# Redesigning a nanobody against a Shinella DUF982 domain-containing protein

Target sequence: MPTTHWNRKLGILLPGALRPRFIEDIGNAMYVLAELWPVTYGKAYQRALAFCARALEGRGSAVRARLAFIAAAREARVQIVS

Starting nanobody: EVQLVESGGGLVQPGGSLRLSCAASGYTFSIRIMGWYRQAPGKGREFVAAITRGGIPMYADSVKGRFTISRDNSKNTVYLQMNSLRAEDTAVYYCAAIELSGGVKFYWGQGTQVTVSS

Backbone model:
């Protein structure tokens, strides 16, 4: 079974949030990108959605999805805290 | 447009079991993934489990081994069997349907309360 878990959780501080949100799996990453992200555009954003979607469908790599998520956070200036 | 109706929540003792159901209706052709998220008071909504149309399940680490997701494609219904429930499982459980067509779109149910308490 392909894994959707990240071995190291990732902390982010979304704009306007009082506390960091910690993400340790593809399901939470996809929710954050689709529902809570500060923008709905950008190359890194679109790649992160695609990699997370593939991983959630059992067709991708959790490691690649995590790296793509980090790139999307940097693109959108979402603070990484872990 | 997709509508989701959850059922099966309730009050249960620690160590007990509940089974949640979520029936999807409307235009479900593009729904590739269905699943469950949960939200405890004062906390963010978090992933619990998801299942692909082909039946591939995925779980958050905190519920793996205790929860089982399944689906009945003929009824467009997903189920979450929750065993060995703990106080920290107390939350409103939301069914999610995820459309993967040019992007990612979540459809949400209204939520069903699960309370684990003595």
């Amino acid at each position: 079974m392909p894994t959707t878990h990240w071995n190291r959780k990732l902390g982010i501080l979304l704009p306007g949030a009082l506390r960091p949100r910690f993400i340790e799996d593809i399901g939470n990453a996809m929710y954050v990108l689709a529902e809570l992200w500060p923008v709905t555009y950008g190359k890194a954003y679109q790649r992160a959605l695609a990699f997370c979607a593939r991983a959630l469908e059992g067709r991708g790599s959790a490691v690649r999805a995590r790296l793509a998520f980090i790139a999307a956070a940097r693109e959108a200036r979402v603070q990484i805290v872990s | 447009e997709v509508q989701l109706v959850e059922s099966g929540g309730g009050l249960v003792q620690p160590g007990g079991s509940l089974r949640l159901s979520c029936a999807a209706s409307g235009y479900t052709f593009s729904i590739r993934i269905m699943g469950w998220y949960r939200q405890a008071p004062g906390k963010g909504r978090e992933f619990v489990a998801a299942i692909t149309r082909g039946g591939i399940p995925m779980y958050a680490d905190s519920v793996k081994g205790r929860f089982t997701i399944s689906r009945d494609n003929s009824k467009n219904t997903v189920y979450l069997q929750m065993n060995s429930l703990r106080a920290e499982d107390t939350a409103v459980y939301y069914c999610a349907a995820i459309e993967l067509s040019g992007g990612v779109k979540f459809y949400w149910g209204q939520g069903t309360q699960v309370t684990v308490s003595s």

The site on this Shinella protein centers on two helical stretches, target G27 to E35 and L49 to E57, with target T4, H5, R21 and D25 nearby. The nanobody's CDR3 reaches both helices, while CDR1 and CDR2 sit around target L56 and E57. Framework residues Y37, R45, F47 and W108 meet the region from target R21 to Y31.

Numbering runs sequentially along each chain rather than following an antibody scheme. All structures here are computed, and every effect on binding is inferred from those models, not measured. Each variant is compared with the baseline, the best design up to that point, and replacements are always in the nanobody.

## M58K/I98V/L100Q

This variant is predicted to bind worse than the starting design. K58 in CDR2 still lies against target T4 and L56, and V98 in CDR3 still meets target M30. Also in CDR3, Q100 only grazes target A53 and E57, where leucine packs. A polar amide may suit that spot poorly, though the three replacements cannot be separated.

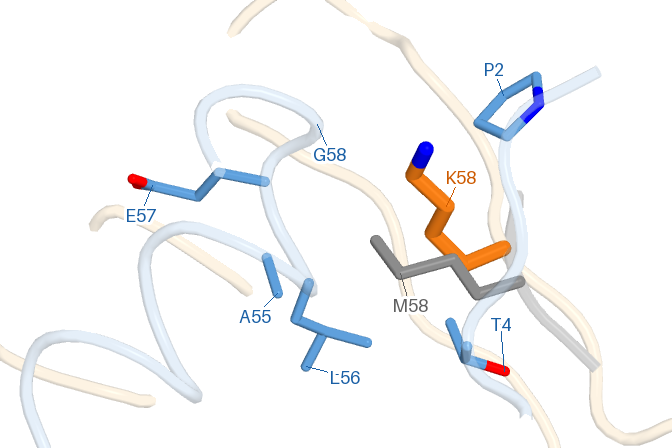
M58K near target T4 and L56, with the old side chain gray, the new one orange and target residues blue. Only one of the repeated predictions is pictured each time, with dashes for its possible hydrogen bonds; the text counts only contacts that most of the models share.

## M58V/I98F/F106L

Predicted affinity falls. V58 and F98 keep their predecessors' partners. In CDR3, F106 spans target M30, Y31, A34 and E35, but leucine reaches only A34 and E35. Reduced coverage of this helix is a plausible cause, although nanobody F47, D61 and V104 also lose contacts.

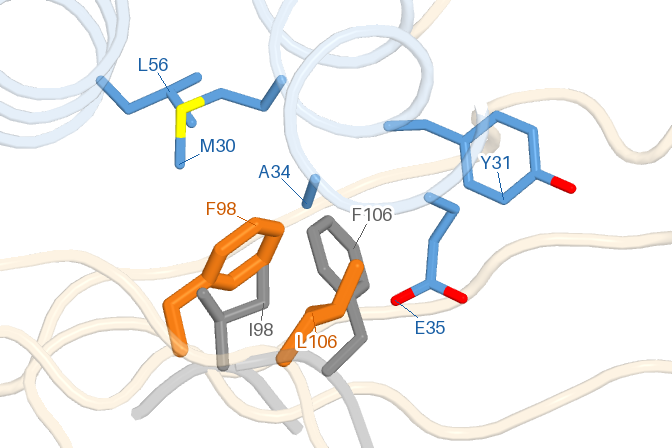
F106L and I98F with target M30, Y31, A34, E35 and L56.

## V104W

On its own, V104W is predicted to diminish binding. This CDR3 valine sits between the helices, touching target M30, A34 and L49. Tryptophan trades target A34 for A53, and nanobody F106 loses target E35. The large indole probably fits this space less well than a compact aliphatic group.

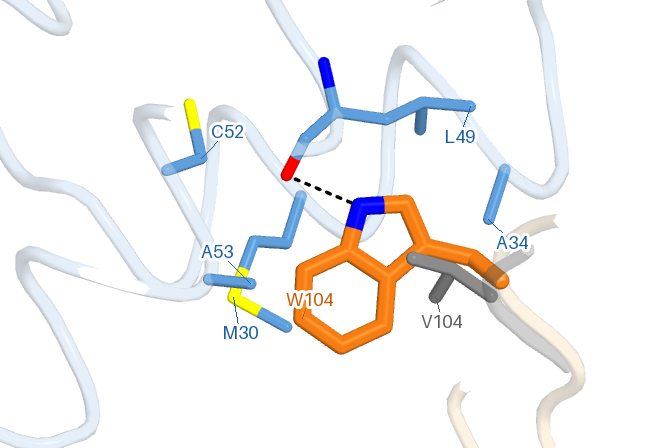
V104W among target M30, A34, L49, C52 and A53.

## F106T

Predicted affinity decreases sharply with F106T. The variant cannot be placed on the target with confidence, so its contacts are unknown. A small, polar threonine presumably cannot replace the broad surface that the phenyl ring lays across target M30, Y31, A34 and E35.

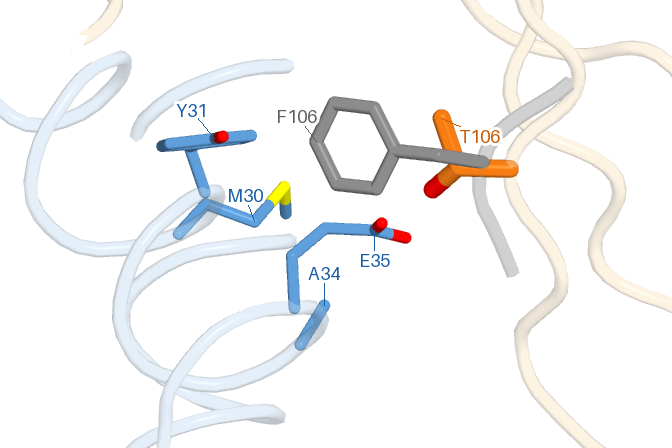
F106T beside target M30, Y31, A34 and E35, with the variant overlaid on the baseline's pose.

## M34R

M34R is predicted to boost binding, and it enters the baseline. Neither methionine nor arginine at this CDR1 position makes a consistent contact with the target. The gain belongs to this one replacement, but the contacts do not explain it.

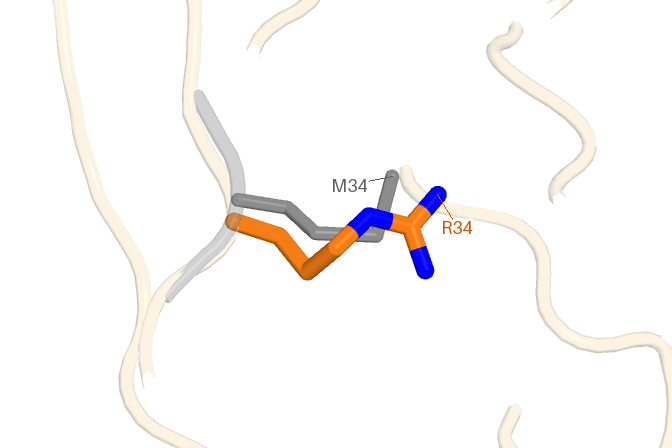
M34R, with no target residue close enough to draw.

## T52I/I56V/F106M

This combination is predicted to bind far worse. In CDR2, I52 keeps threonine's contact with target E57, while V56 loses isoleucine's faint one. M106 retains only target A34 of the ring's partners, and nanobody W108 picks up target E35. Methionine is hydrophobic but not flat, so poor coverage of the helix is the likeliest contributor.

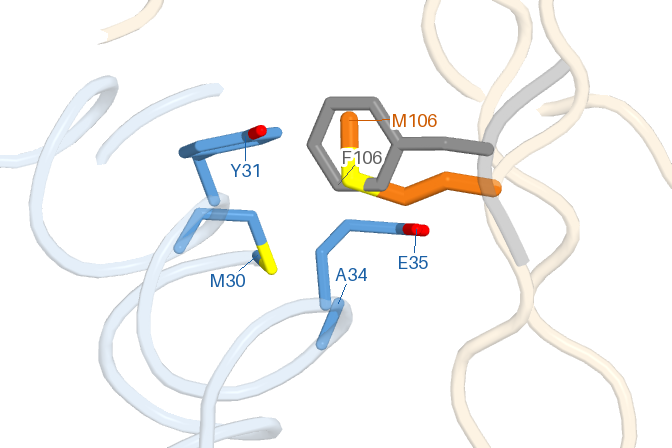
F106M with target M30, Y31, A34 and E35.

## R32S/L100M/F106L

Here predicted affinity drops steeply. In CDR1, S32 exchanges arginine's salt bridge to target E57 for a hydrogen bond, and M100 keeps leucine's partners. L106 touches target M30 and A34 but misses Y31 and E35. Nanobody W108 gains a hydrogen bond to target E35, while nanobody R45 loses its backbone bond to target R21. Removing the ring is again suspect, though it is not isolated.

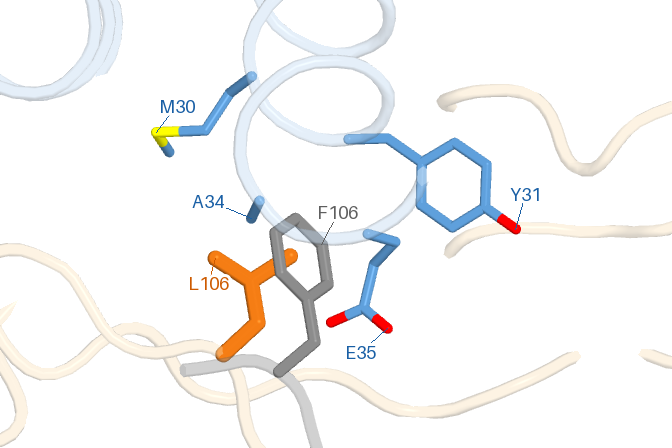
F106L alongside target M30, Y31, A34 and E35.

## T52S/M58K

Predicted affinity is essentially unchanged, so the baseline stays. S52 meets target E57 as threonine does. K58 keeps target L56 but loses T4, and the backbone bond from nanobody R45 to target R21 disappears. These CDR2 positions seem to tolerate the pair.

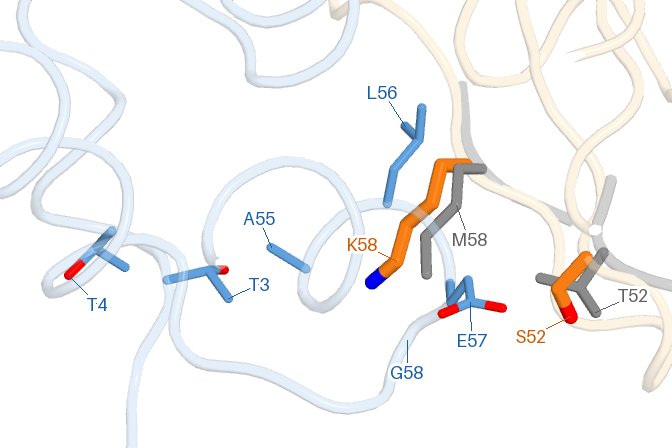
M58K and T52S near target T4, L56 and E57.

## F106Q

With F106Q alone, the nanobody is predicted to bind much worse. As with threonine, no reliable binding arrangement emerges. Glutamine is longer, so its similar result suggests that reach cannot substitute for a nonpolar ring against target M30, Y31 and A34.

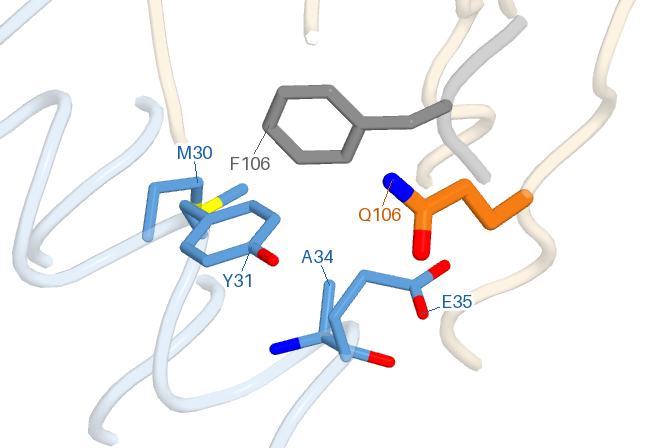
F106Q with target M30, Y31, A34 and E35.

## T52S/P57A/M58K

This variant is predicted to bind about as well as the baseline and is not kept. S52 contacts target E57, and K58 this time retains both target T4 and L56. CDR2 position 57 has no regular partner as proline or alanine, and the loop apparently manages without proline's rigidity.

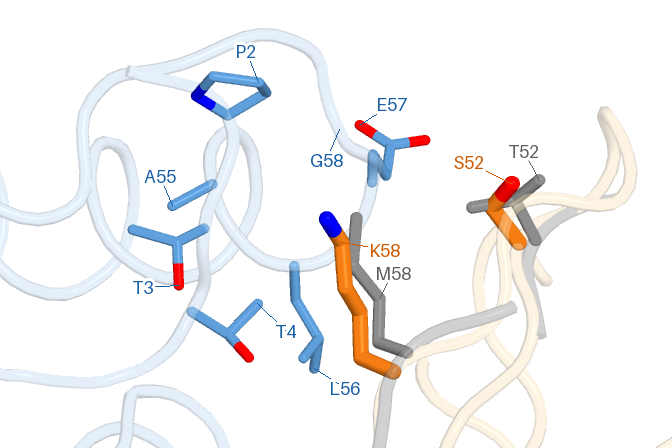
M58K and T52S beside target P2, T4, L56 and E57.

## I33L/I56V/F106L

Predicted affinity decreases. L33 in CDR1 preserves the contacts with target L56 and E57, V56 loses a marginal touch on target E57, and L106 holds only target A34. Nanobody W108 again hydrogen-bonds to target E35, and the R45 backbone bond is lost. Every modelled leucine or methionine at position 106 has missed target Y31, which suggests that the ring is needed to reach it.

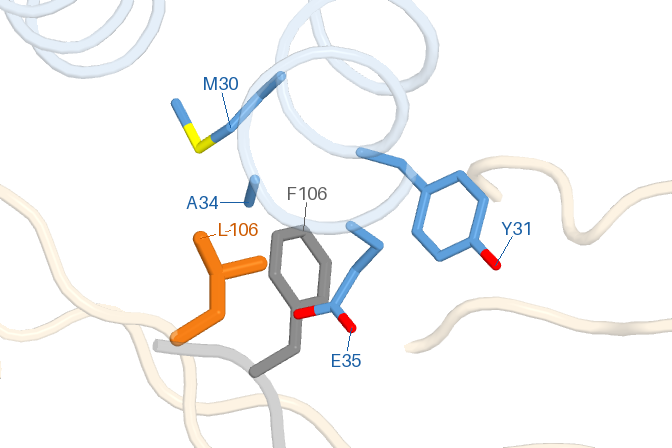
F106L next to target M30, Y31, A34 and E35.

## R32Y/I56Y

Together these replacements are predicted to diminish binding. Y32 gives up the salt bridge to target E57 without finding a new partner. Y56 reaches target M1 instead of brushing E57. Either bulky ring could be responsible, and the lost salt bridge need not be the cause.

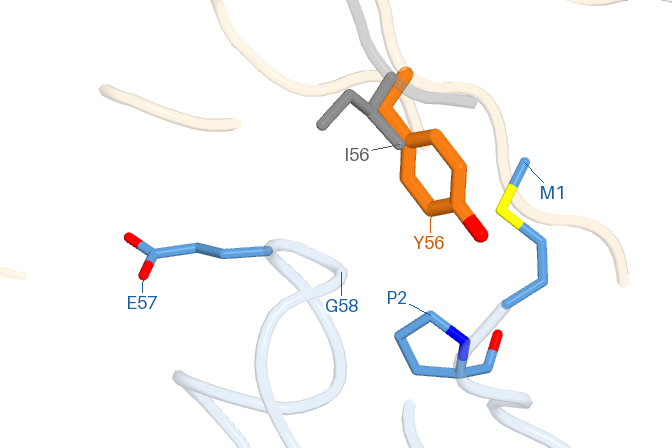
I56Y with target M1, P2, E57 and G58.

## S101T

S101T leaves predicted affinity about where it is, and serine stays. Neither residue at this CDR3 position engages the target consistently, so the extra methyl group probably has nothing to act on.

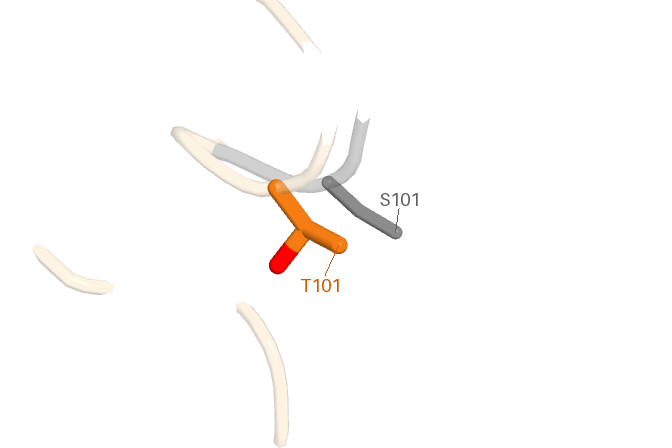
S101T, with no target residue near enough to show.

## R32F/V104G

The pair is predicted to bind far worse. F32 makes no lasting contact where arginine pairs with target E57. G104 loses target L49 and scarcely reaches M30 and A34. Removing the side chain likely leaves a hydrophobic gap between the helices, though F32 may share the cost.

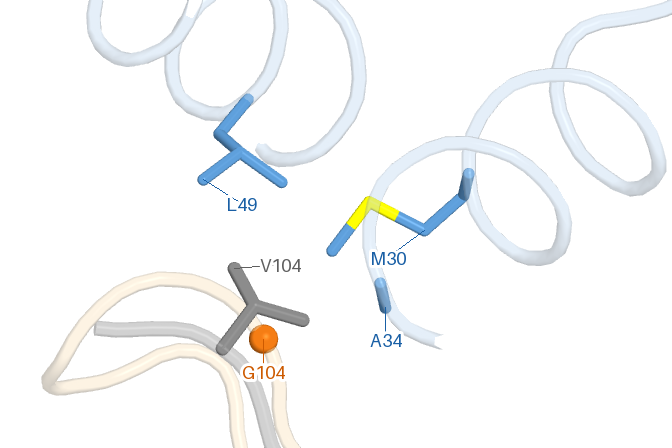
V104G with target M30, A34 and L49.

## M58H/V104I

Predicted affinity rises, and both replacements join the baseline. H58 keeps the packing on target T4 and L56 and adds a hydrogen bond to the L56 backbone, which methionine's side chain cannot donate. I104 keeps target M30, A34 and L49, perhaps filling the space better with its extra carbon. Either could drive the gain. It comes despite nanobody I33 and T52 losing their packing on target E57, and nanobody D61 approaching the like-charged target E24.

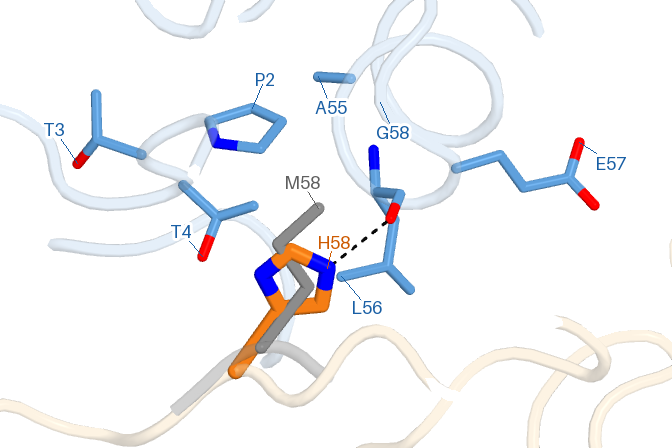
M58H near target T4, A55, L56 and E57.

## G54S/E99D/S101K

There is no appreciable change in predicted affinity, and the baseline stands. Position 54 in CDR2 and positions 99 and 101 in CDR3 lack stable target contacts before and after. That may be why even an added positive charge makes little difference.

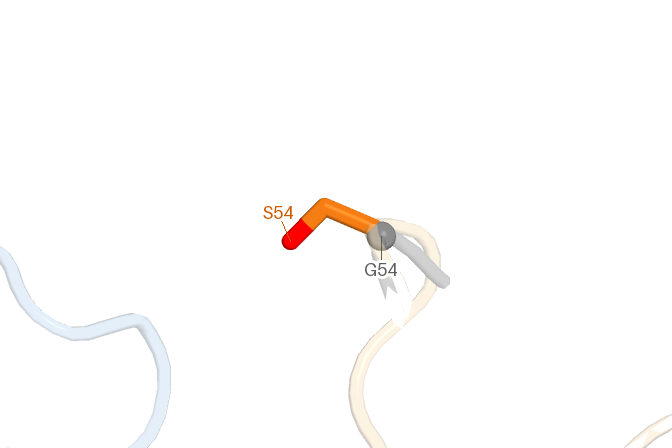
G54S, with no target residue within drawing distance.

## R34M/T52S/H58R

This variant is predicted to bind worse. R58 packs against target P2, T4 and L56 but lacks histidine's backbone hydrogen bond. S52 settles against target E57, and nanobody I104 loses target A34. M34 remains out of contact, yet it undoes a replacement that helped by itself. Both that reversal and the missing hydrogen bond plausibly contribute.

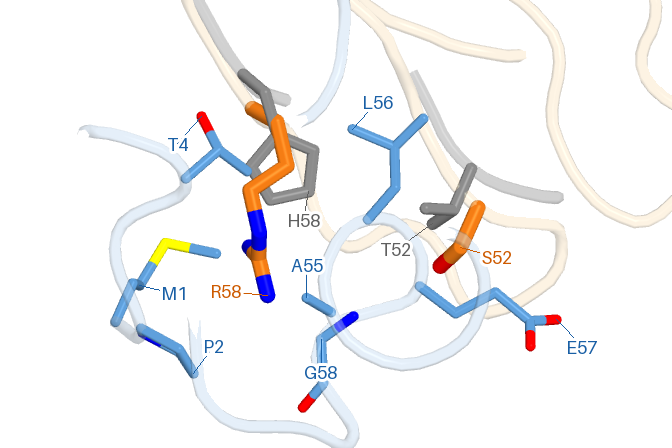
H58R and T52S with target P2, T4, L56 and E57.

## R32T/I33V/P57F

Predicted affinity increases, and all three replacements are kept. T32 has no steady partner, so the salt bridge to target E57 goes, but so does arginine's proximity to the like-charged target R59. V33 still contacts target L56, and F57 stays off the interface.

Nearby, nanobody T52 now packs on target L56, nanobody I56 packs on target E57, and H58 adds a hydrogen bond to target T4. Nanobody I98 loses target M30. A better-seated CDR2 could explain the gain, but no single replacement can be credited.

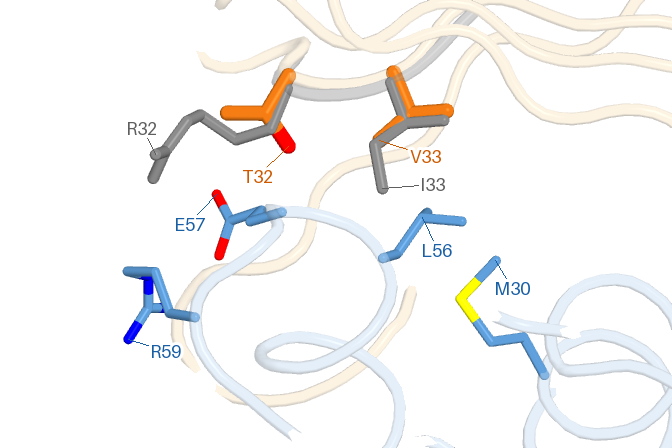
I33V and R32T with target M30, L56, E57 and R59.

## The resulting design

The best design overall carries R32T/I33V/M34R/P57F/M58H/V104I. It is predicted to bind far better than the starting nanobody, and its interface is modelled with confidence.

Final sequence: EVQLVESGGGLVQPGGSLRLSCAASGYTFSITVRGWYRQAPGKGREFVAAITRGGIFHYADSVKGRFTISRDNSKNTVYLQMNSLRAEDTAVYYCAAIELSGGIKFYWGQGTQVTVSS

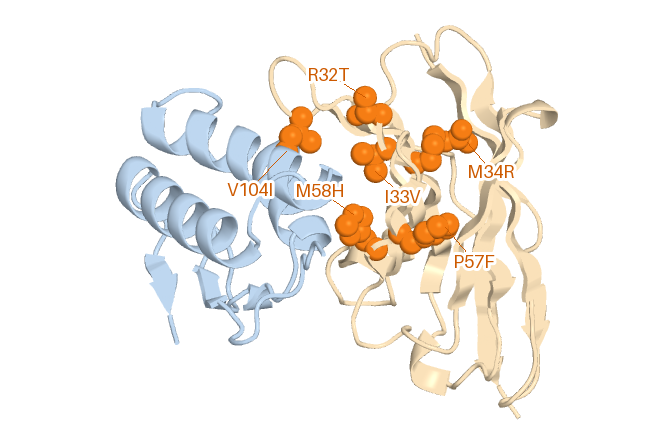
The whole final complex, with the target pale blue, the nanobody pale orange and side chains that differ from the start as orange spheres.

## What this target wants from a binder

The predictions favor a phenyl ring at nanobody position 106, lying across target M30, Y31, A34 and E35. Every variant without it fares worse, and threonine or glutamine alone is very costly. Position 104 appears to need a medium, branched hydrophobic residue, valine or isoleucine, against target M30, A34 and L49. Avoid tryptophan there, and probably glycine. Leucine at position 100 is the best-supported choice for target A53 and E57.

Around target L56, the models favor compact side chains such as nanobody V33 and T52, with H58 hydrogen-bonding to target T4 and the L56 backbone. The salt bridge from position 32 to target E57 is dispensable, although both variants with an aromatic residue there lose ground. Nanobody R34 is favored for reasons the contacts do not reveal, while the changes tried at positions 54, 99 and 101 matter little.

Framework Y37, R45, F47 and W108 contact target R21, G27, N28 and Y31 in both the starting and final models. They are never replaced, so keeping them is the cautious choice.